Student: The target is the ribosomal protein S18 acetylase RimI from Thalassospira: MTSSPVPYEIRTAVPDDLPRLIDLIADHADFERQTVNRAHLAENLPRYLFGADARLSVMVAGRGGELVGYGAASIEFSTWKAACFLHLDCLYLAPQSRGAGLGARMLAAFENLARQQNLGWMEWQTPDWNIDAARFYERNGARALPKLRFAKTLSHIPSR
The starting design is an 82-residue minibinder: MVRIRRQEVGGRLYVVLEVRADDSGFIMNFVVELPDDEAVARFMDFLAAKDPERFEDLSYEEARRLFRRLVREFIRRVEEER

Predicted starting complex, target first:
């Protein structure tokens, strides 16, 4: 019989989170069969979280100093609605932290953040093969909107 | 509960204002990067003199705007000393 653990805490990120947050980002990318450049993240991510160029709101989930999940969001604009909305770029929980409702709590924290900023809706994406995530999102009131995502590499922009 | 802390990661120095509101259960953290320990110490003293406990009574958006305003005020004062 295991003892009851301390409840998970959800909070906005702080700089001390960066090493573990980069690990979680790498685990998240690996889950989606992608890779990330950890050195690039360590060098560049801090200014977009905490600097004058901050563009992301990051929340972390953890207990006892151990982070087990993160979410990252930005404010984007919809031309058709002439209004801003919250774009949830990432939401990831480590496998050992799943099945305890923490995902719904993280989503609710971003919903609350959006409401406090007077944003009327949220949008995000999940890979089409991730059926479990899609079911989770629908259970939490989201509706899937099928579209193709296109990307084009721009090979002539120098690193600056 | 409000706490002002120094953090250092990857050679960069930060001040963190941690705010735990009594009724939300959500912990808000406001962060600024500063160039050296003198600036860190000065900013921590600056924040402590600005009644930081008032952050406990603010919504996230109100607290965010206040923090940004205080950071700009601090930077302006430092620049005027040059």
């Amino acid at each position: 019989m295991t003892s009851s653990p301390v409840p998970y805490e959800i909070r906005t990120a702080v700089p001390d989170d960066l090493p573990r947050l980069i690990d979680l980002i790498a685990d998240h990318a690996d889950f989606e069969r992608q890779t990330v450049n950890r050195a690039h993240l360590a060098e560049n991510l801090p200014r977009y979280l905490f600097g004058a160029d901050a563009r992301l709101s990051v929340m972390v989930a953890g207990r006892g100093g151990e982070l087990v999940g993160y979410g990252a969001a930005s404010i984007e604009f919809s031309t058709w609605k002439a209004a801003c909305f919250l774009h949830l770029d990432c939401l990831y929980l480590a496998p050992q932290s799943r099945g305890a409702g923490l995902g719904a709590r993280m989503l609710a924290a971003f919903e609350n953040l959006a409401r406090q900023q007077n944003l009327g809706w949220m949008e995000w994406q999940t890979p089409d093969w991730n059926i479990d995530a899609a079911r989770f999102y629908e259970r939490n009131g989201a509706r899937a909107l099928p579209k193709l995502r296109f990307a084009k590499t721009l090979s002539h922009i120098p690193s600056r | 509960m409000v706490r002002i802390r120094r953090q250092e990661v990857g050679g960069r120095l930060y001040v963190v204002l941690e705010v735990r509101a009594d009724d939300s259960g959500f912990i808000m953290n406001f962060v600024v990067e500063l160039p050296d320990d003198e600036a860190v110490a000065r900013f921590m003293d600056f924040l402590a003199a600005k009644d930081p406990e008032r952050f406990e009574d603010l919504s996230y958006e109100e607290a965010r705007r206040l923090f940004r305003r205080l950071v700009r005020e601090f930077i302006r004062r430092v620049e005027e000393e040059r």
Where do they meet?

Tutor: Nothing here is measured in a lab; the structures and outcomes are all computed. The binder's third strand pairs with the target's strand at Thr12. Beside it, binder Gln7, Val9, Tyr14 and Val16 cover the target's Val14 to Leu18 stretch, while binder Tyr60 reaches the helix bearing target Leu113 and Gln116.

Student: What is the expected affinity change when the binder takes V9H, Y14I and M28R?

Tutor: A large decrease, with no reliable placement on the target. Val9 and Tyr14 originally flank target Pro15, also touching Leu18 and Phe50 respectively, while Met28 grazes target Thr12. Disturbing that nonpolar patch may be the cause.

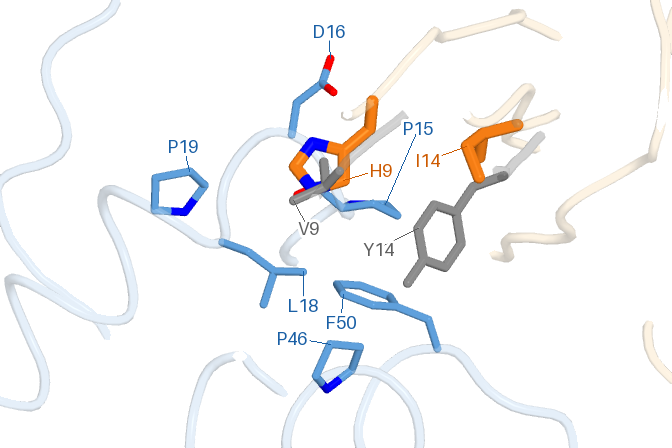
V9H and Y14I near target Pro15, Leu18 and Phe50, with old side chains gray, new ones orange and target residues blue. Dashes in these pictures mark polar contacts in a single prediction; the text goes by what most predictions agree on, which may be fewer bonds.

Student: Are R12Q, Y14R and F26Y predicted to impair binding?

Tutor: Yes, severely, leaving the binding position uncertain. Binder Arg12 is peripheral, but Tyr14 and Phe26 rest on the target, the latter against Arg11, Thr12 and Met59. Added charge or polarity may suit those spots poorly.

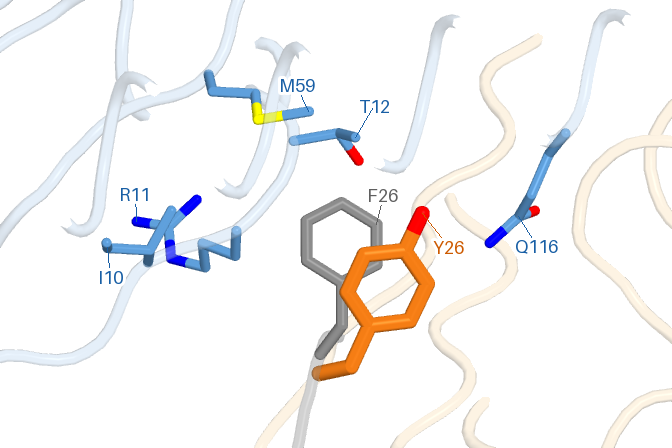
F26Y overlaid on the earlier pose, near target Arg11, Thr12 and Met59.

Student: Would A49S, S59T and E61V make a stronger or weaker candidate?

Tutor: Stronger, the model suggests, and this becomes the best design so far. Val61 nestles against target Gln116 and Gln117, which Glu61 only skims, and binder Arg64 gains a hydrogen bond to Gln117. Binder positions 49 and 59 show no contact change. Closer packing plausibly helps, though no substitution is isolated.

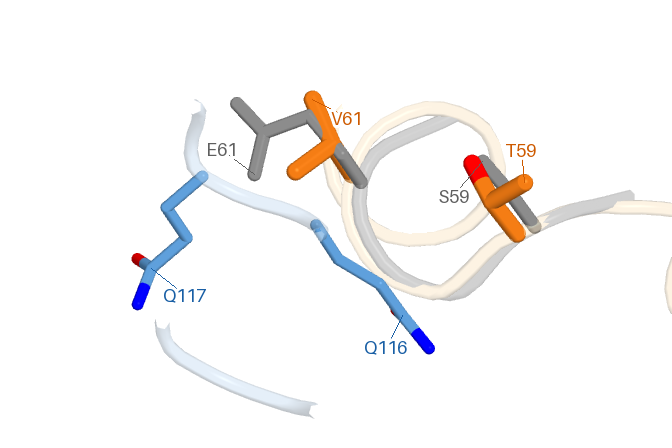
E61V and S59T beside target Gln116 and Gln117.

Student: Does predicted binding survive Y14L intact?

Tutor: No, it weakens sharply, and no dependable complex emerges. This lone substitution shows that binder Tyr14 matters. Leucine is hydrophobic too, so the flat ring against target Pro15 and Phe50, or its hydroxyl, probably supplies something more.

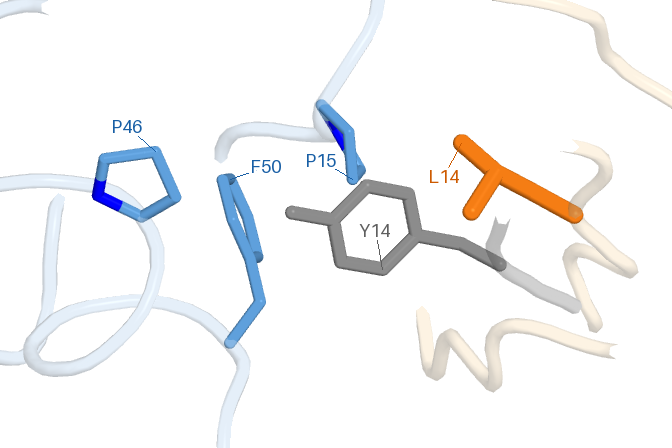
Y14L near target Pro15, Pro46 and Phe50.

Student: How should affinity change with Q7R, V16I and R20L?

Tutor: A steep fall is predicted. Arg7 forms a salt bridge with target Asp16, but gives up Gln7's packing and its hydrogen bond to that residue's backbone. Ile16 adds contact with target Pro15, while Leu20 loses the salt bridge to target Glu9. The gains apparently cannot cover the losses.

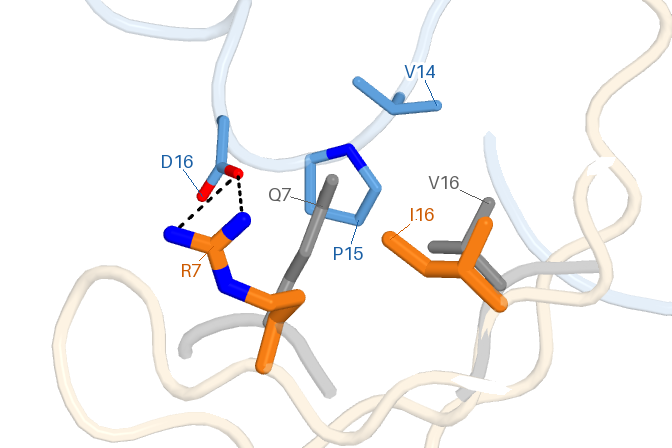
Q7R and V16I beside target Val14, Pro15 and Asp16.

Student: Does Q7H alone impair binding?

Tutor: Yes, modelled binding is impaired. Like glutamine, His7 lies against target Val14, Pro15 and Asp16 and bonds to Asp16's backbone, so the contacts don't explain the decline.

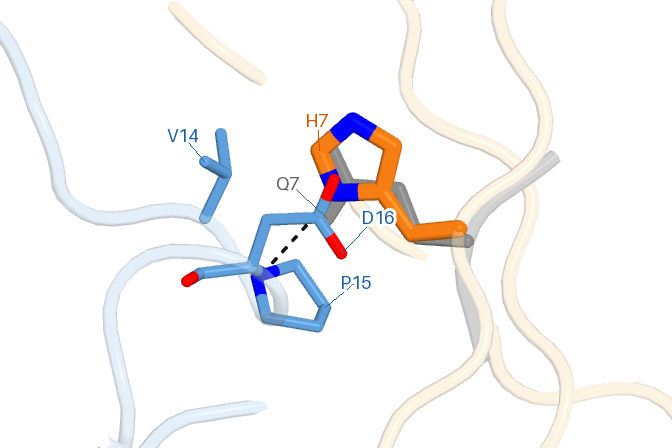
Q7H beside target Val14, Pro15 and Asp16.

Student: Is the candidate stronger or weaker with A21S, S24N and Y60F?

Tutor: Stronger by prediction, so all three carry forward. Unlike Ser24, Asn24 hydrogen-bonds to target Gln116 and, through its backbone, Asn112. Phe60 keeps tyrosine's contacts with target Leu113 and Gln116, binder Phe26 now reaches Leu113 too, and position 21 stays clear. The better-anchored loop may explain the gain.

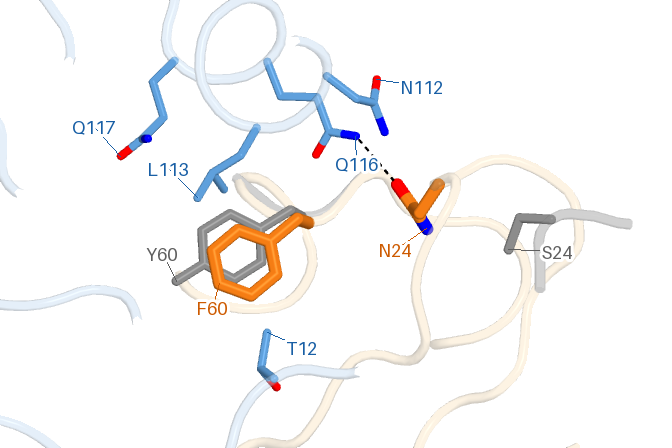
Y60F and S24N near target Asn112, Leu113 and Gln116.

Student: Does binding hold up under E8S, Y14R and R64K?

Tutor: No, it is predicted to weaken greatly, with no trustworthy pose. Binder Glu8 only brushes target Asp16, whereas Arg64 bonds to Gln117 and Tyr14 covers Pro15. Given Y14L, losing the tyrosine could be enough.

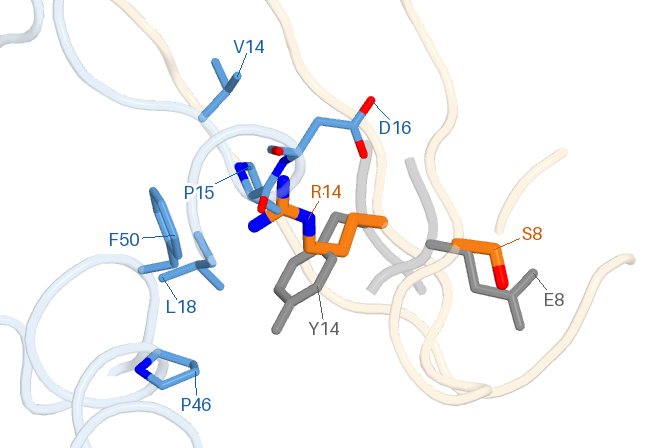
Y14R and E8S overlaid on the earlier pose, near target Pro15 and Asp16.

Student: What affinity change is expected from Q7R, F60K and R64Y?

Tutor: A large drop, and the model cannot place the binder with confidence. In the best design so far, Gln7 bonds to both the backbone and side chain of target Asp16, and Arg64 to Gln117. Besides replacing these, the design swaps the ring against target Leu113 for a charge, probably a poor match.

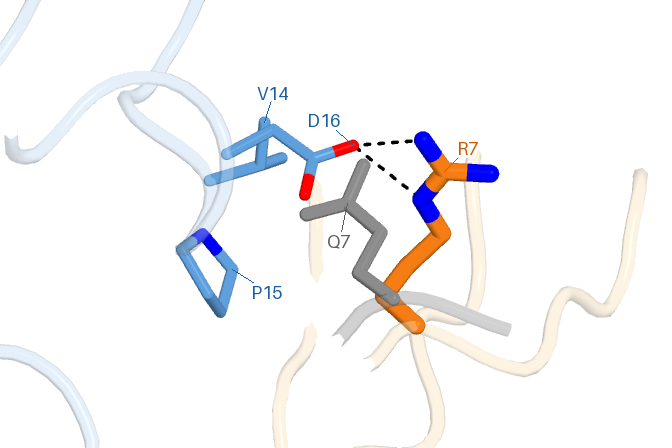
Q7R near target Val14, Pro15 and Asp16.

Student: Would Q7F, T59A and F60L impair binding?

Tutor: Yes, heavily in the prediction, which finds no convincing arrangement. Phenylalanine cannot make Gln7's side-chain hydrogen bonds, and leucine may cover target Leu113 less well than Phe60. Binder Thr59 has little contact to lose.

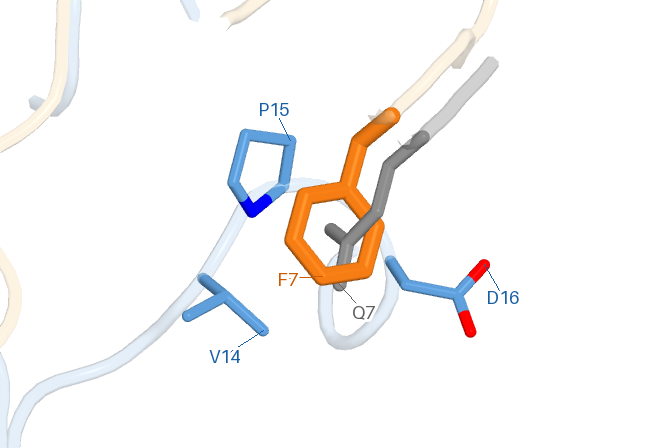
Q7F near target Val14, Pro15 and Asp16.

Student: Do N24T, R64L and I75E give a stronger or weaker candidate?

Tutor: Much weaker, as modelled. Thr24 and Leu64 make no lasting contact, so the bonds to target Asn112, Gln116 and Gln117 vanish, and binder Phe26 leaves Leu113. Binder position 75 is off the interface either way. That target helix seems to favor polar partners for its amides.

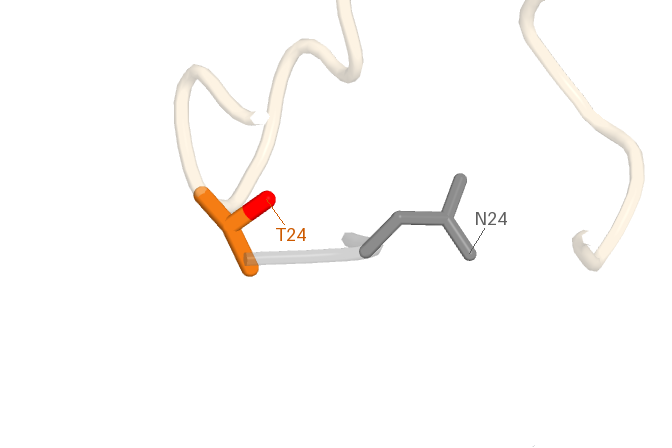
N24T with the old binder overlaid on the new pose, and no target residue close enough to draw.

Student: Does binding survive Q7H, Y14F and F60V?

Tutor: No, computed binding falls steeply and the pose becomes unreliable. Q7H is already unfavorable alone, and valine offers target Leu113 less surface than Phe60 does. Phe14 keeps a ring for target Pro15, but this combination cannot tell us whether the hydroxyl matters.

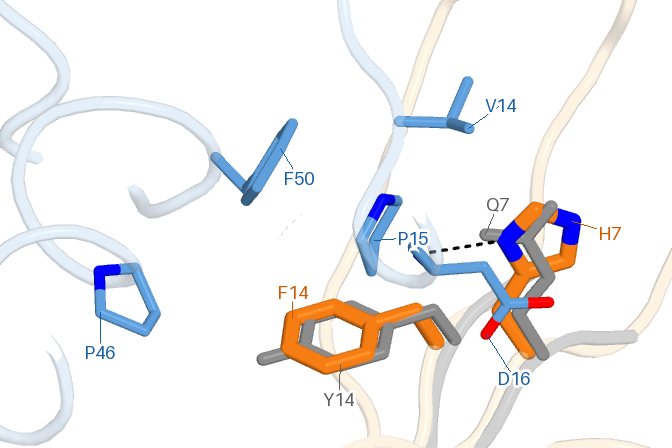
Q7H and Y14F near target Pro15, Asp16 and Phe50.

Student: What is expected of affinity with I27L, M28L and F60M?

Tutor: A large decrease. Leu27 keeps the backbone pairing with target Thr12 but loses that with Ile10, while position 28 still only grazes Thr12. Met60 touches target Gln116 instead of Leu113, and binder Asn24 loses its bonds. Isoleucine's branching favors strands, which may help maintain the pairing.

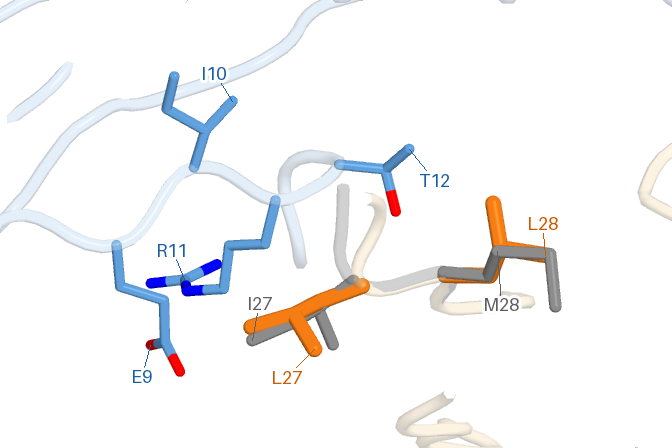
I27L and M28L along target Glu9 to Thr12.

Student: Do F26N, N29G and R64N impair binding?

Tutor: Yes, a major loss is predicted. Phe26 fills a largely nonpolar patch of target Ile10, Thr12, Met59 and Leu113, which the small, polar Asn26 hardly engages. Gly29 keeps a backbone bond to target Thr12 but loses asparagine's side-chain bond and its contact with Val14. Asn64 seems too short to reach target Gln117.

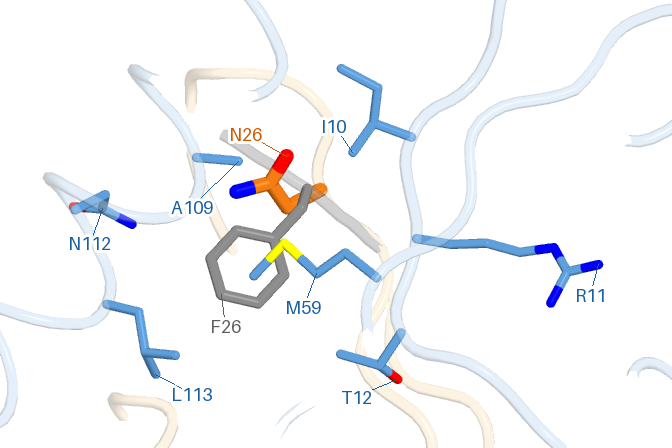
F26N near target Ile10, Thr12, Met59 and Leu113.

Student: Would G25N, F26L and V61A make it stronger or weaker?

Tutor: Weaker, the prediction suggests. Leu26 retains much of the patch but misses target Leu113, and Ala61 stays on Gln116 but lets go of Gln117. Asn25, like glycine, makes only glancing contact, and binder Asn24's bonds disappear. The smaller side chains at 26 and 61 may leave gaps.

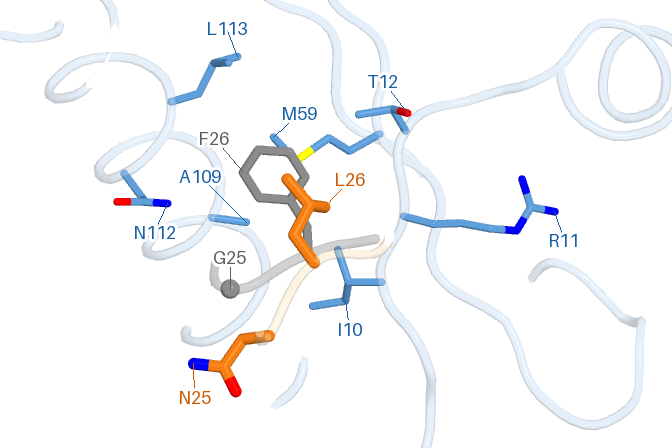
F26L and G25N near target Ile10, Met59 and Asn112.

Student: Does binding come through I27H intact?

Tutor: No, it weakens in the model. His27 preserves the backbone pairing and contact with target Glu9, but not with Arg11, and binder Asn24 and Phe26 lose their hold on the target helix. Isoleucine probably fits better against the hydrocarbon stem of Arg11.

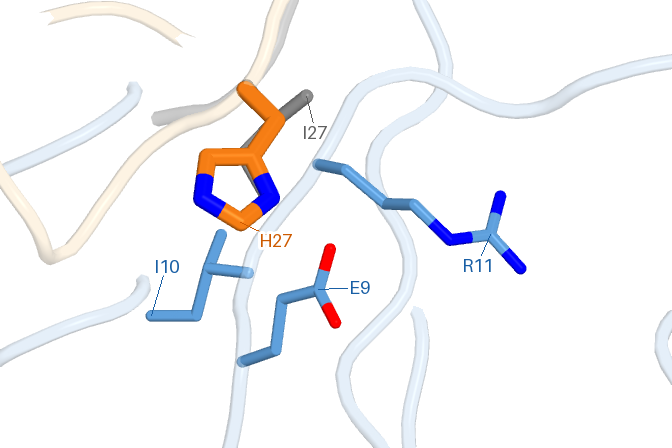
I27H beside target Glu9, Ile10 and Arg11.

Student: What is the expected affinity change for R20Q, N24T and V61R?

Tutor: A large decrease. Neutral Gln20 loses the salt bridge to target Glu9, Thr24 loses the bonds to Asn112 and Gln116, and Arg61 merely brushes the glutamines that Val61 sits against. Binder Ile27 also unpairs from target Ile10, so the blame may be shared.

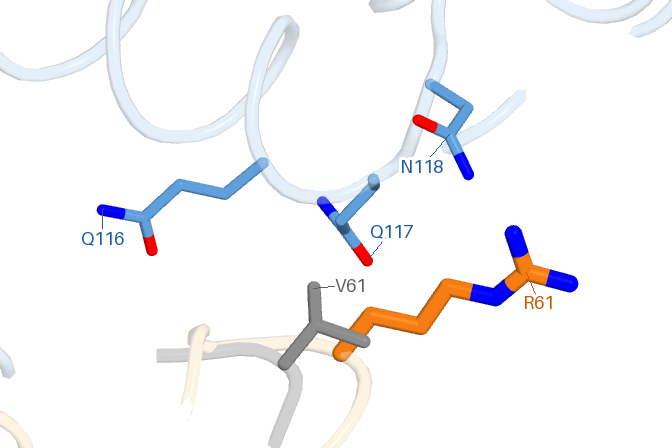
V61R near target Gln116, Gln117 and Asn118.

Student: Does G25P impair binding?

Tutor: No, it improves predicted binding and is kept. Pro25 rests on target Asn112, which glycine scarcely touches, and binder Val61 gains a backbone bond to Gln116. Binder Asn24's bond to Asn112 and Phe26's contact with Leu113 go, so neither appears essential. Proline may also stiffen the loop in a useful shape.

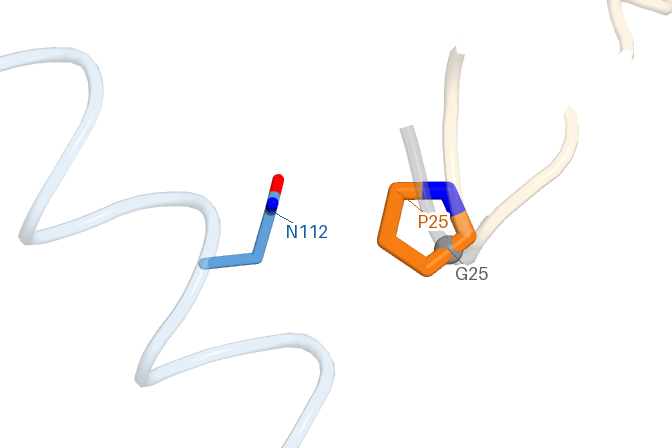
G25P beside target Asn112.

Student: Which design is best overall?

Tutor: The one carrying A21S, S24N, G25P, A49S, S59T, Y60F and E61V, predicted to bind far better than the start, with a confidently modelled interface: MVRIRRQEVGGRLYVVLEVRSDDNPFIMNFVVELPDDEAVARFMDFLASKDPERFEDLTFVEARRLFRRLVREFIRRVEEER

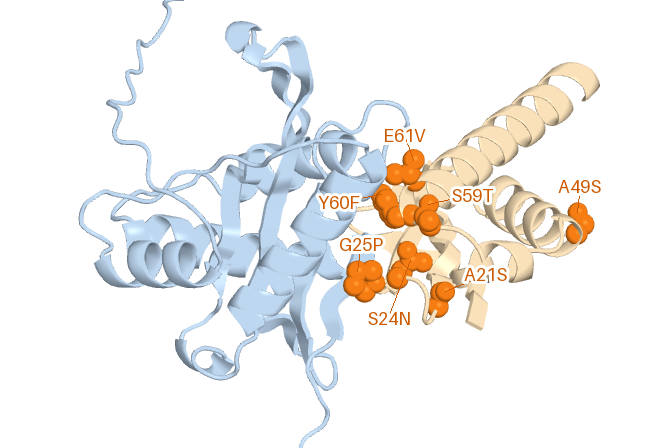
The final complex, target pale blue and binder pale orange, with side chains that differ from the start as orange spheres.

Student: What does this target want from a binder?

Tutor: The predictions favor a strand paired with target Ile10 and Thr12, with branched Ile27 against Glu9 and Arg11, Asn29 bonding to Thr12, and positive Arg20 opposite Glu9. Around target Pro15 and Asp16, they favor Tyr14's ring, nonpolar Val9 and Val31, and Gln7's amide. Phe26 suits the patch around target Ile10 and Met59, and Phe60 suits Leu113. Along that helix they favor Pro25 on Asn112, compact Val61 on Gln116 and Gln117, and hydrogen bonds from Asn24 and Arg64.

They disfavor leucine at binder position 14 and histidine at 7 or 27, each shown singly. Less certainly, since the evidence comes from combinations, avoid shrinking the rings at 26 and 60, putting charge on the nonpolar patches, or removing the polar partners of target Glu9 and Gln117.